The target was a DUF4892 domain-containing protein from Alphaproteobacteria, or possibly one domain of it. Its site was largely helical, with some strand and loop, and mixed aromatic and aliphatic side chains with charged ones.

Target sequence: MGFLGQAALRLKGINQPNSNIARGGKCSLIAAAVAVILTGTLPAQAQMQTGGQSTGAPTRPMSTAMSTTGVTGAATGALSPAYIIGNDRGGYVSDRLRELSQLRASGQRIEIRGRICYSTCTMLLGLPQTCILPNTTFGFHGPSISGKPLAPDRFEHFSKVMAQDYPAPLRSWFMATGRTRITGLYRIKGSEIIRMGVRAC

The starting design was a 75-residue minibinder: MKLTEYQKYFLNKYISKAKKGKLTEEALMILIAMAYFNPDARKIMKKLLSEENWKKFEKLREKHAPKFEFLKKQQ

Co-folded model of the target and the binder:
Amino acid sequence: MGFLGQAALRLKGINQPNSNIARGGKCSLIAAAVAVILTGTLPAQAQMQTGGQSTGAPTRPMSTAMSTTGVTGAATGALSPAYIIGNDRGGYVSDRLRELSQLRASGQRIEIRGRICYSTCTMLLGLPQTCILPNTTFGFHGPSISGKPLAPDRFEHFSKVMAQDYPAPLRSWFMATGRTRITGLYRIKGSEIIRMGVRAC
Amino acid sequence: MKLTEYQKYFLNKYISKAKKGKLTEEALMILIAMAYFNPDARKIMKKLLSEENWKKFEKLREKHAPKFEFLKKQQ
Repeated sequence: MGFLGQAALRLKGINQPNSNIARGGKCSLIAAAVAVILTGTLPAQAQMQTGGQSTGAPTRPMSTAMSTTGVTGAATGALSPAYIIGNDRGGYVSDRLRELSQLRASGQRIEIRGRICYSTCTMLLGLPQTCILPNTTFGFHGPSISGKPLAPDRFEHFSKVMAQDYPAPLRSWFMATGRTRITGLYRIKGSEIIRMGVRAC
Repeated sequence: MKLTEYQKYFLNKYISKAKKGKLTEEALMILIAMAYFNPDARKIMKKLLSEENWKKFEKLREKHAPKFEFLKKQQ
């Protein structure tokens, strides 16, 4: 059940804007570290997204986040009702990106309180207003379409999109390791993610 | 653990940038993470880099290794 490859089976309209090159660095040490390389051949498995469409879509994000219960602060969303995430098995990257954009703009607090947060749910870790519970299991795997491998450039692109706002050590780990599972997951407890600087609820 | 085809592809892509002196800090950190978590990746990098560049890379990996300690129990 869980992270279901079935969600990946319906990805005709992938809404990923297919851009987003990593920023240029200014670190000269990089050139010295890797002067010679082997020819790359591409891995056999990738998943772009998994699980059913479980957005937990905010039903009233705008009205709740903007016009709070009479408490005001010029730019505060801290007193608005939180958007509570329960068990979340992921879904389409494009849908999650839209949700993240709306949540980031509103500043609505986000609380991840389920037992699991898998796949595209983990993208919520990139918002500064997100808090998590230490016992929640966060599950990571690489992007795919319907459980099938992506072309290498698309796999790299969507991996970067998923991980772009993770805490730095988690992002590097995801790009190196976490995305290498396609049908399975790498599981990390919320307590470990909190140790990287993500706020505890 | 063996490298996936995607990991092999990305090693090639990042090294191509490095030959031009344009590897980003982010890409370098990804390579460091690959070497930290995957002994086969580290072995391949050692074979492909000059001794001079390998020594520089290993110093960077040791410097940044503590950042990954929380994730050590991952495969």

All structures and outcomes here came from computation, and no affinity was measured. Each variant was built on the template, meaning the best design up to that point.

In the starting model, the binder's helix 1 lay against target P152, F155 and E156. Helix 2 crossed target S172 to A176, while helix 4 and the tail reached target P169, L170 and I188 to M196.

## Variant 1: position 10

Carrying F to Y at position 10, the binder was predicted to bind like the template. Binder F10 had packed against target F155, E156 and R179, whereas the tyrosine, in a shifted pose, kept only E156. The extra hydroxyl seemed tolerated but brought no benefit, so F10 stayed.

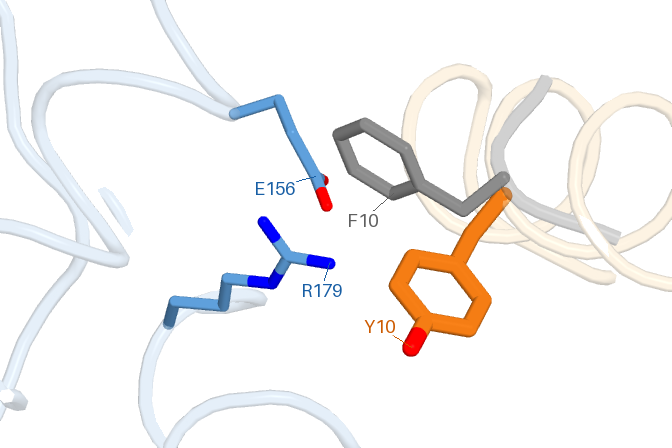
F to Y at position 10 near target E156 and R179, with the old side chain gray, the new one orange and target residues blue. Each close-up shows one of several predicted models, with close polar atoms joined by dashes; the description keeps to bonds found in a majority of the models.

## Variant 2: position 71

The L to F mutation at position 71 reduced predicted affinity. The leucine sat among target L170, W173, I188 and M196. Phenylalanine kept these and added P169, and as the binder shifted, its K13 formed a salt bridge with target E156. The added contacts did not explain the loss, though a rigid ring may have fitted this hollow less comfortably. Leucine was retained.

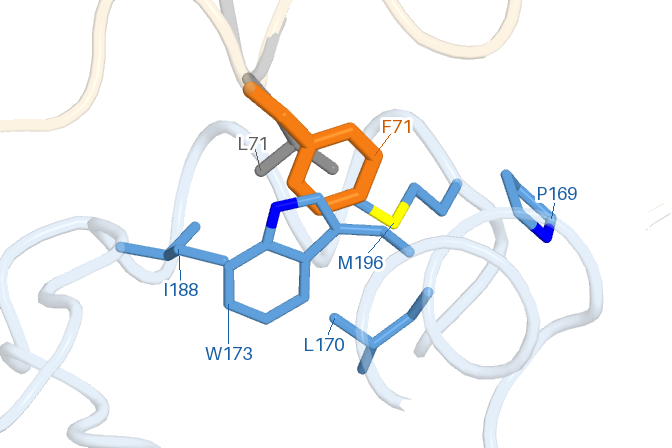
L to F at position 71, with target P169, L170, W173, I188 and M196.

## Variant 3: position 70

Predicted binding after F to I at position 70 was better than the template's. The phenylalanine in helix 4 had rested on target R195 alone, and with a shift in pose the isoleucine reached M196 too. A compact, branched side chain probably nestled more easily between the methionine and the arginine's aliphatic stem. This variant became the template.

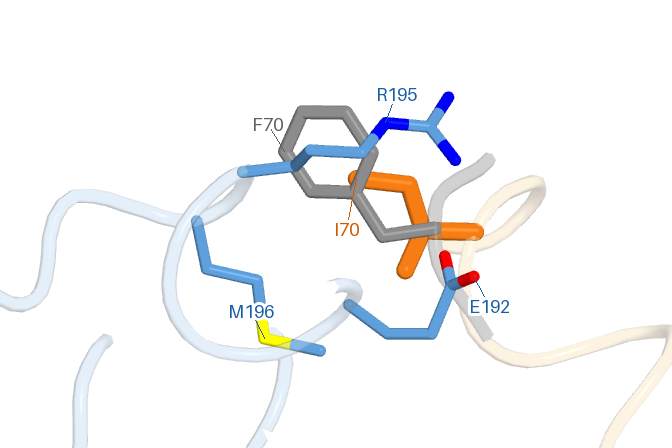
F to I at position 70, with target E192, R195 and M196.

## Variant 4: positions 5, 10 and 75

With E to V at position 5, F to K at position 10 and Q to V at position 75, the binder was predicted to bind far worse, and the template stood. It docked differently, with K10 trading the ring's packing on target P152, F155, E156 and R179 for a salt bridge to E156. Position 5 had no stable contact either way, and V75 added target Y186 to the existing contact with W173. Losing the ring was a plausible cause, but it was not tested separately.

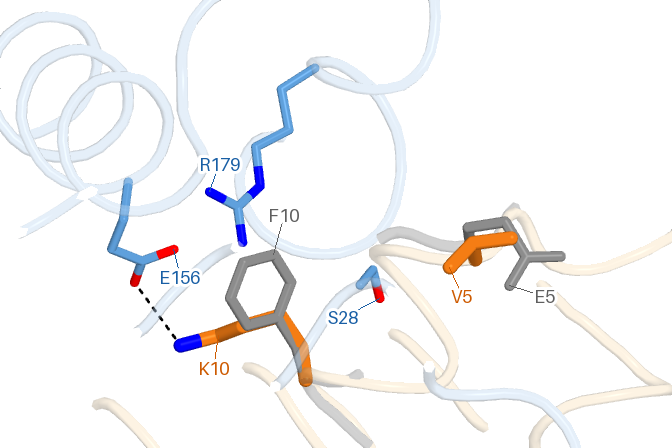
F to K at position 10 and E to V at position 5, with target S28, E156 and R179.

## Variant 5: positions 4, 34 and 37

Together, T to P at position 4, M to F at position 34 and F to L at position 37 sharply reduced predicted affinity. Proline gave up the threonine's marginal contact with target T180. Binder F34 and L37 still met target A176 and W173, respectively, but in a different pose. Reshaping two side chains on the same face of helix 2 may have spoiled its fit, although no single mutation could be blamed. None was kept.

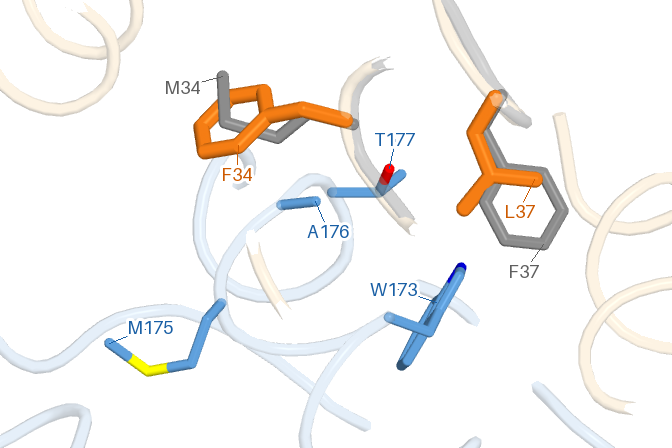
F to L at position 37 and M to F at position 34, with target W173, M175, A176 and T177.

## Variant 6: position 37

Modelled binding after F to W at position 37 was far worse than the template's. Binder F37 had packed on target W173, but the tryptophan variant could not be placed reliably on the target. Aromatic character alone was apparently insufficient, perhaps because the larger indole did not match the space. The mutation was dropped.

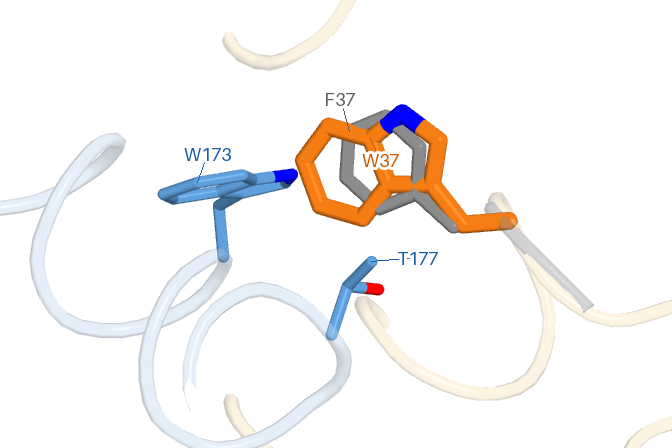
F to W at position 37, overlaid on the earlier design's pose with target W173 and T177.

## Variant 7: position 6

Carrying Y to M at position 6, the binder was expected to bind about as well as the template. The tyrosine had packed on target P149 and F155 and hydrogen-bonded to the L150 backbone. Methionine kept F155 and reached T180 and I182, while the shift brought binder L71 against target P169. The new nonpolar packing may have offset the lost hydrogen bond. Y6 remained.

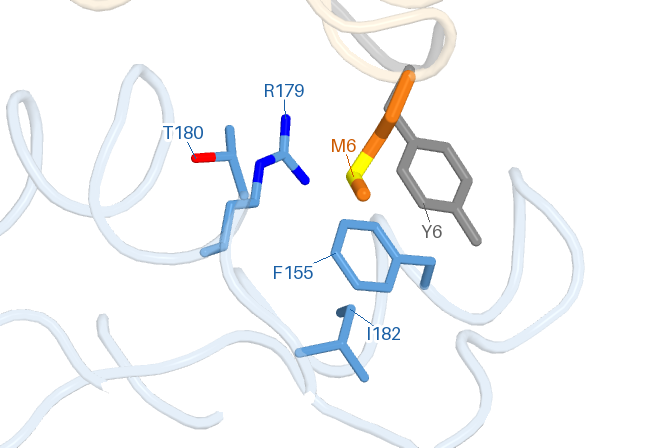
Y to M at position 6, with target F155, R179, T180 and I182.

## Variant 8: position 37

The F to I mutation at position 37 greatly reduced predicted affinity and was discarded. In place of the ring contact with target W173, the model offered no dependable binding arrangement. Isoleucine is hydrophobic but shorter and not flat, which suggested that shape mattered here.

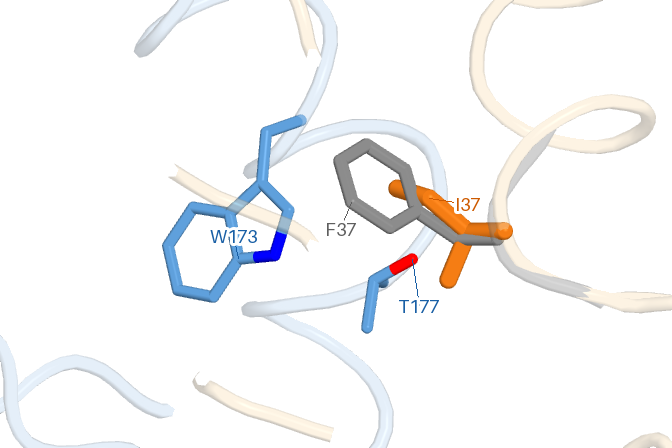
F to I at position 37, overlaid on the earlier design's pose with target W173 and T177.

## Variant 9: position 8

Predicted binding after K to H at position 8 was on par with the template's. Neither residue engaged the target consistently, which probably explained the indifference. The pose moved, pairing binder K13 with target D153 and setting binder Q75 against target Y186, but the template did not change.

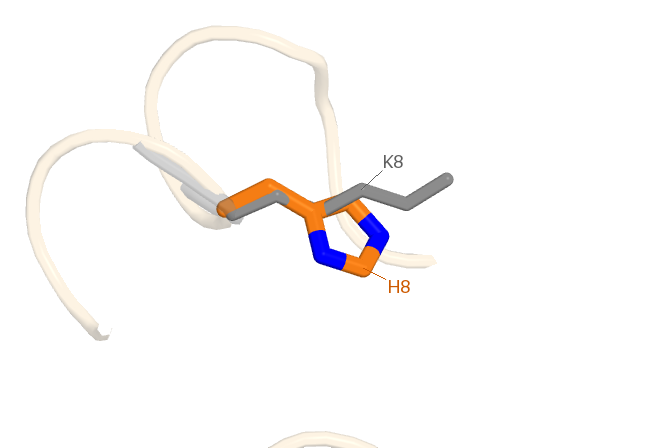
K to H at position 8, with no target residue near enough to draw.

## Variant 10: position 74

With Q to Y at position 74, the binder was predicted to bind better than the template. The glutamine in the tail had contacted only target I188. In a new pose, the tyrosine packed on W173, I188 and E192 and hydrogen-bonded to E192, while its backbone hydrogen-bonded to W173. A ring with a polar tip seemed well suited to this partly greasy, partly acidic patch. Y74 joined I70 in the template.

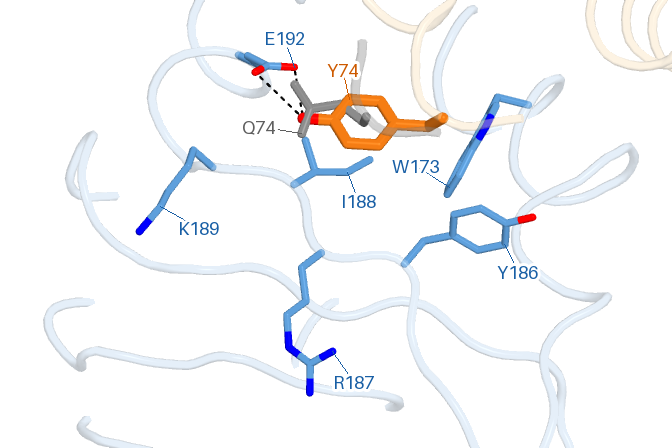
Q to Y at position 74, with target W173, Y186, R187, I188, K189 and E192.

## Variant 11: positions 10, 70 and 75

The combination of F to Y at position 10, I to A at position 70 and Q to H at position 75 lowered predicted affinity substantially and was not kept. Binder Y10 packed on target F155, E156 and R179 and hydrogen-bonded to the P152 backbone, while H75, like the glutamine, made only glancing contacts. A70 merely grazed target E192, R195 and M196, where isoleucine had packed, and the shifted Y74 lost its hydrogen bonds. Since Y10 alone had been neutral earlier, suspicion fell on the C-terminal mutations, especially the small alanine.

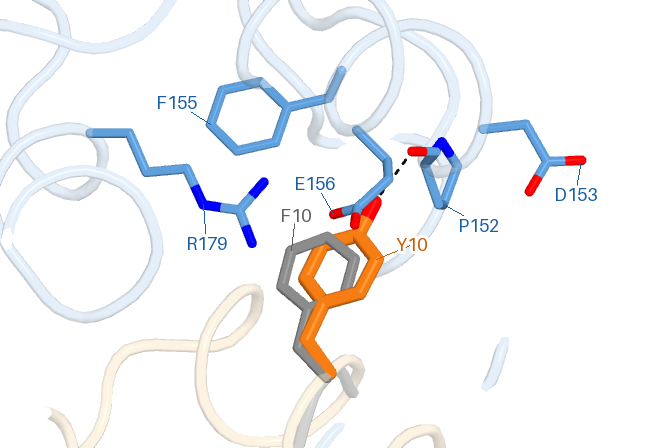
F to Y at position 10, with target P152, D153, F155, E156 and R179.

## Variant 12: positions 30, 71 and 74

Computed binding after I to T at position 30, L to F at position 71 and Y to Q at position 74 was far worse than the template's. Binder T30 still met target M175, and F71 added target I188 to the leucine's contacts. Q74, however, kept only I188, and binder I70 slipped off target R195. Earlier single mutations had favored both L71 and Y74, so losing them likely contributed, while the threonine's share was unknown. The template was unchanged.

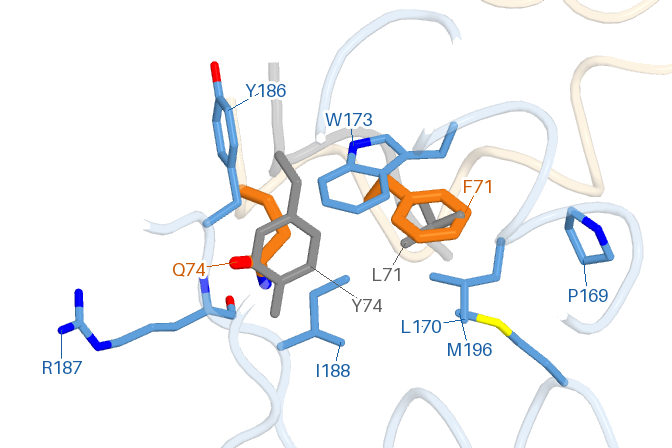
L to F at position 71 and Y to Q at position 74, with target P169, L170, W173, Y186, R187, I188 and M196.

## Variant 13: position 71

Carrying L to R at position 71, the binder was predicted to bind far worse than the template. The leucine had been surrounded by target P169, L170, W173 and M196, and with arginine no convincing docking emerged. Burying a charge there would presumably be costly. Like phenylalanine, arginine was also larger than leucine, which stayed.

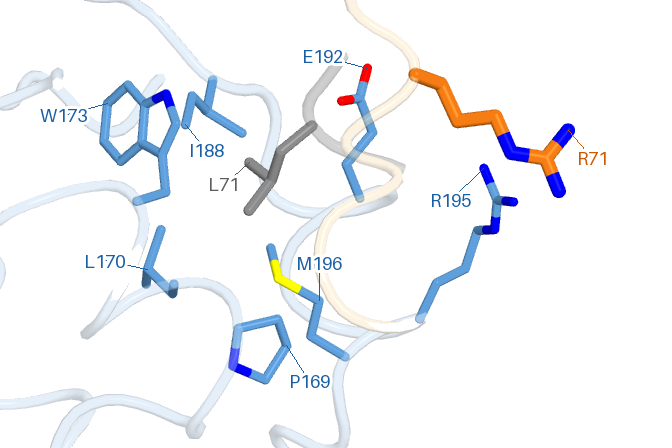
L to R at position 71, overlaid on the earlier design's pose with target P169, L170, W173, I188, E192, R195 and M196.

## Variant 14: positions 26, 30 and 53

Introduced together, E to R at position 26, I to V at position 30 and N to L at position 53 enhanced predicted affinity. Binder E26 had only brushed target K160. With a shift in pose, the arginine hydrogen-bonded to the target Q164 backbone and packed on R171, despite the nearby positive charges of target K26 and R171. Binder V30 kept the contact with target M175, and L53 gained a faint one with target L11. The arginine's contacts may have outweighed repulsion, but its effect was not isolated. All three mutations entered the template.

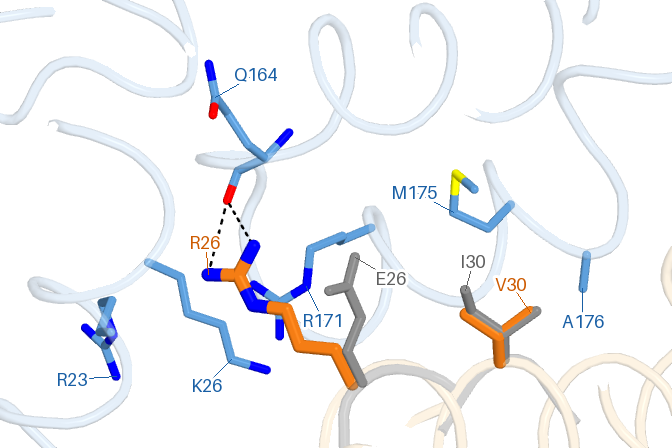
E to R at position 26 and I to V at position 30, with target R23, K26, Q164, R171, M175 and A176.

## Variant 15: position 7

Predicted binding after Q to R at position 7 was comparable to the template's. Arginine kept the glutamine's packing on target T180 and added hydrogen bonds to T180 and Y186, while binder M1 and L3 also came into contact with the target. These additions brought no clear gain, possibly because water competes well for exposed polar groups. Q7 was retained.

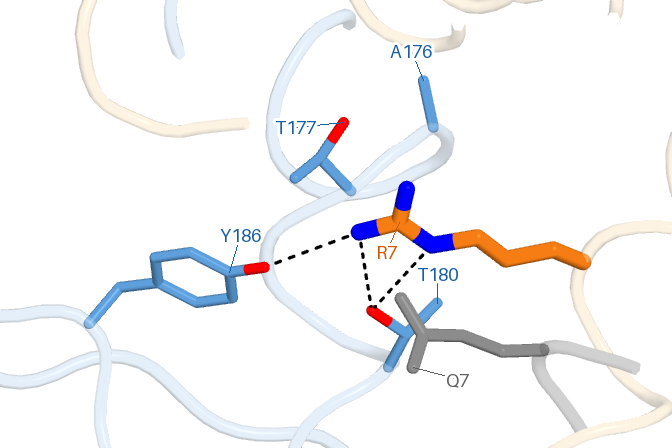
Q to R at position 7, with target A176, T177, T180 and Y186.

## Variant 16: position 37

With F to V at position 37, the binder was expected to bind far worse than the template. Valine lost the packing on target W173 and only skimmed T177. As the binder moved, its V30 gained target A176 but its L71 left target L170. Valine was probably too short to stand in for the ring, and F37 stayed.

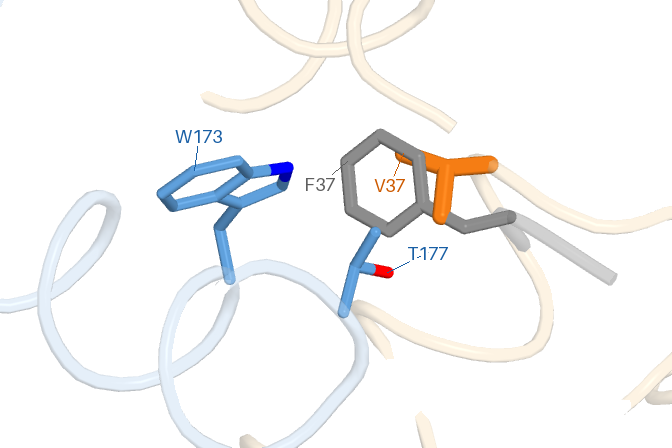
F to V at position 37, with target W173 and T177.

## Variant 17: position 33

The A to G mutation at position 33 strongly reduced predicted affinity and was not adopted. The alanine had packed on target S172, whereas glycine hardly reached S172 or A176. In the shifted pose, binder M29 gained a backbone hydrogen bond to target S172, but binder Q75 lost its own to target Y186. Removing the methyl group may have both left a gap and loosened helix 2.

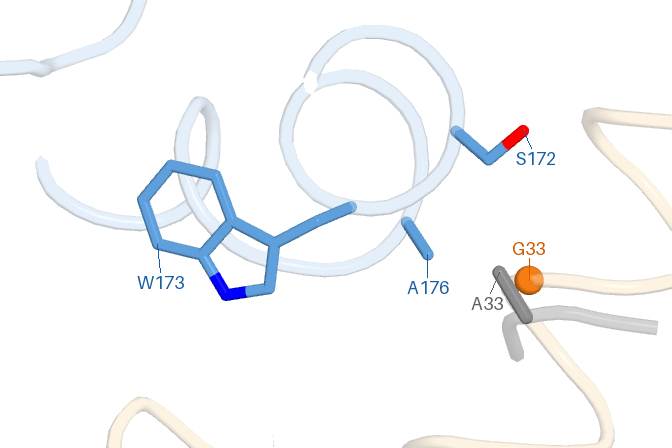
A to G at position 33, with target S172, W173 and A176.

## The final design and what the target favored

The best design was variant 14, which carried R26, V30, L53, I70 and Y74. It was predicted to bind far better than the starting design, with a confidently modelled interface.

Final sequence: MKLTEYQKYFLNKYISKAKKGKLTERALMVLIAMAYFNPDARKIMKKLLSEELWKKFEKLREKHAPKFEILKKYQ

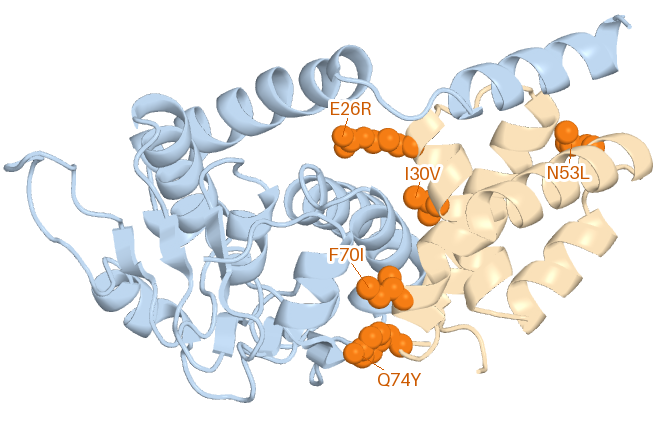
The final complex, with the target pale blue, the binder pale orange and side chains that differ from the start as orange spheres.

The predictions favored a close fit around target W173, which was shared by binder F37, L71 and Y74. Position 37 wanted phenylalanine, since larger and smaller replacements alike fared badly. Position 71 preferred leucine to a ring or a charge, and position 74 preferred tyrosine, with its packing and hydrogen bonding, to glutamine. Isoleucine suited position 70 against target R195 and M196, and alanine suited position 33 against target S172. R26, V30 and L53 were supported only as a set.

Helix 1 was more forgiving, accepting phenylalanine or tyrosine at position 10 beside target E156, tyrosine or methionine at 6, and glutamine or arginine at 7. The models argued against glycine at 33, arginine at 71 and any of the replacements tried at 37, and less directly against lysine at 10 and alanine at 70.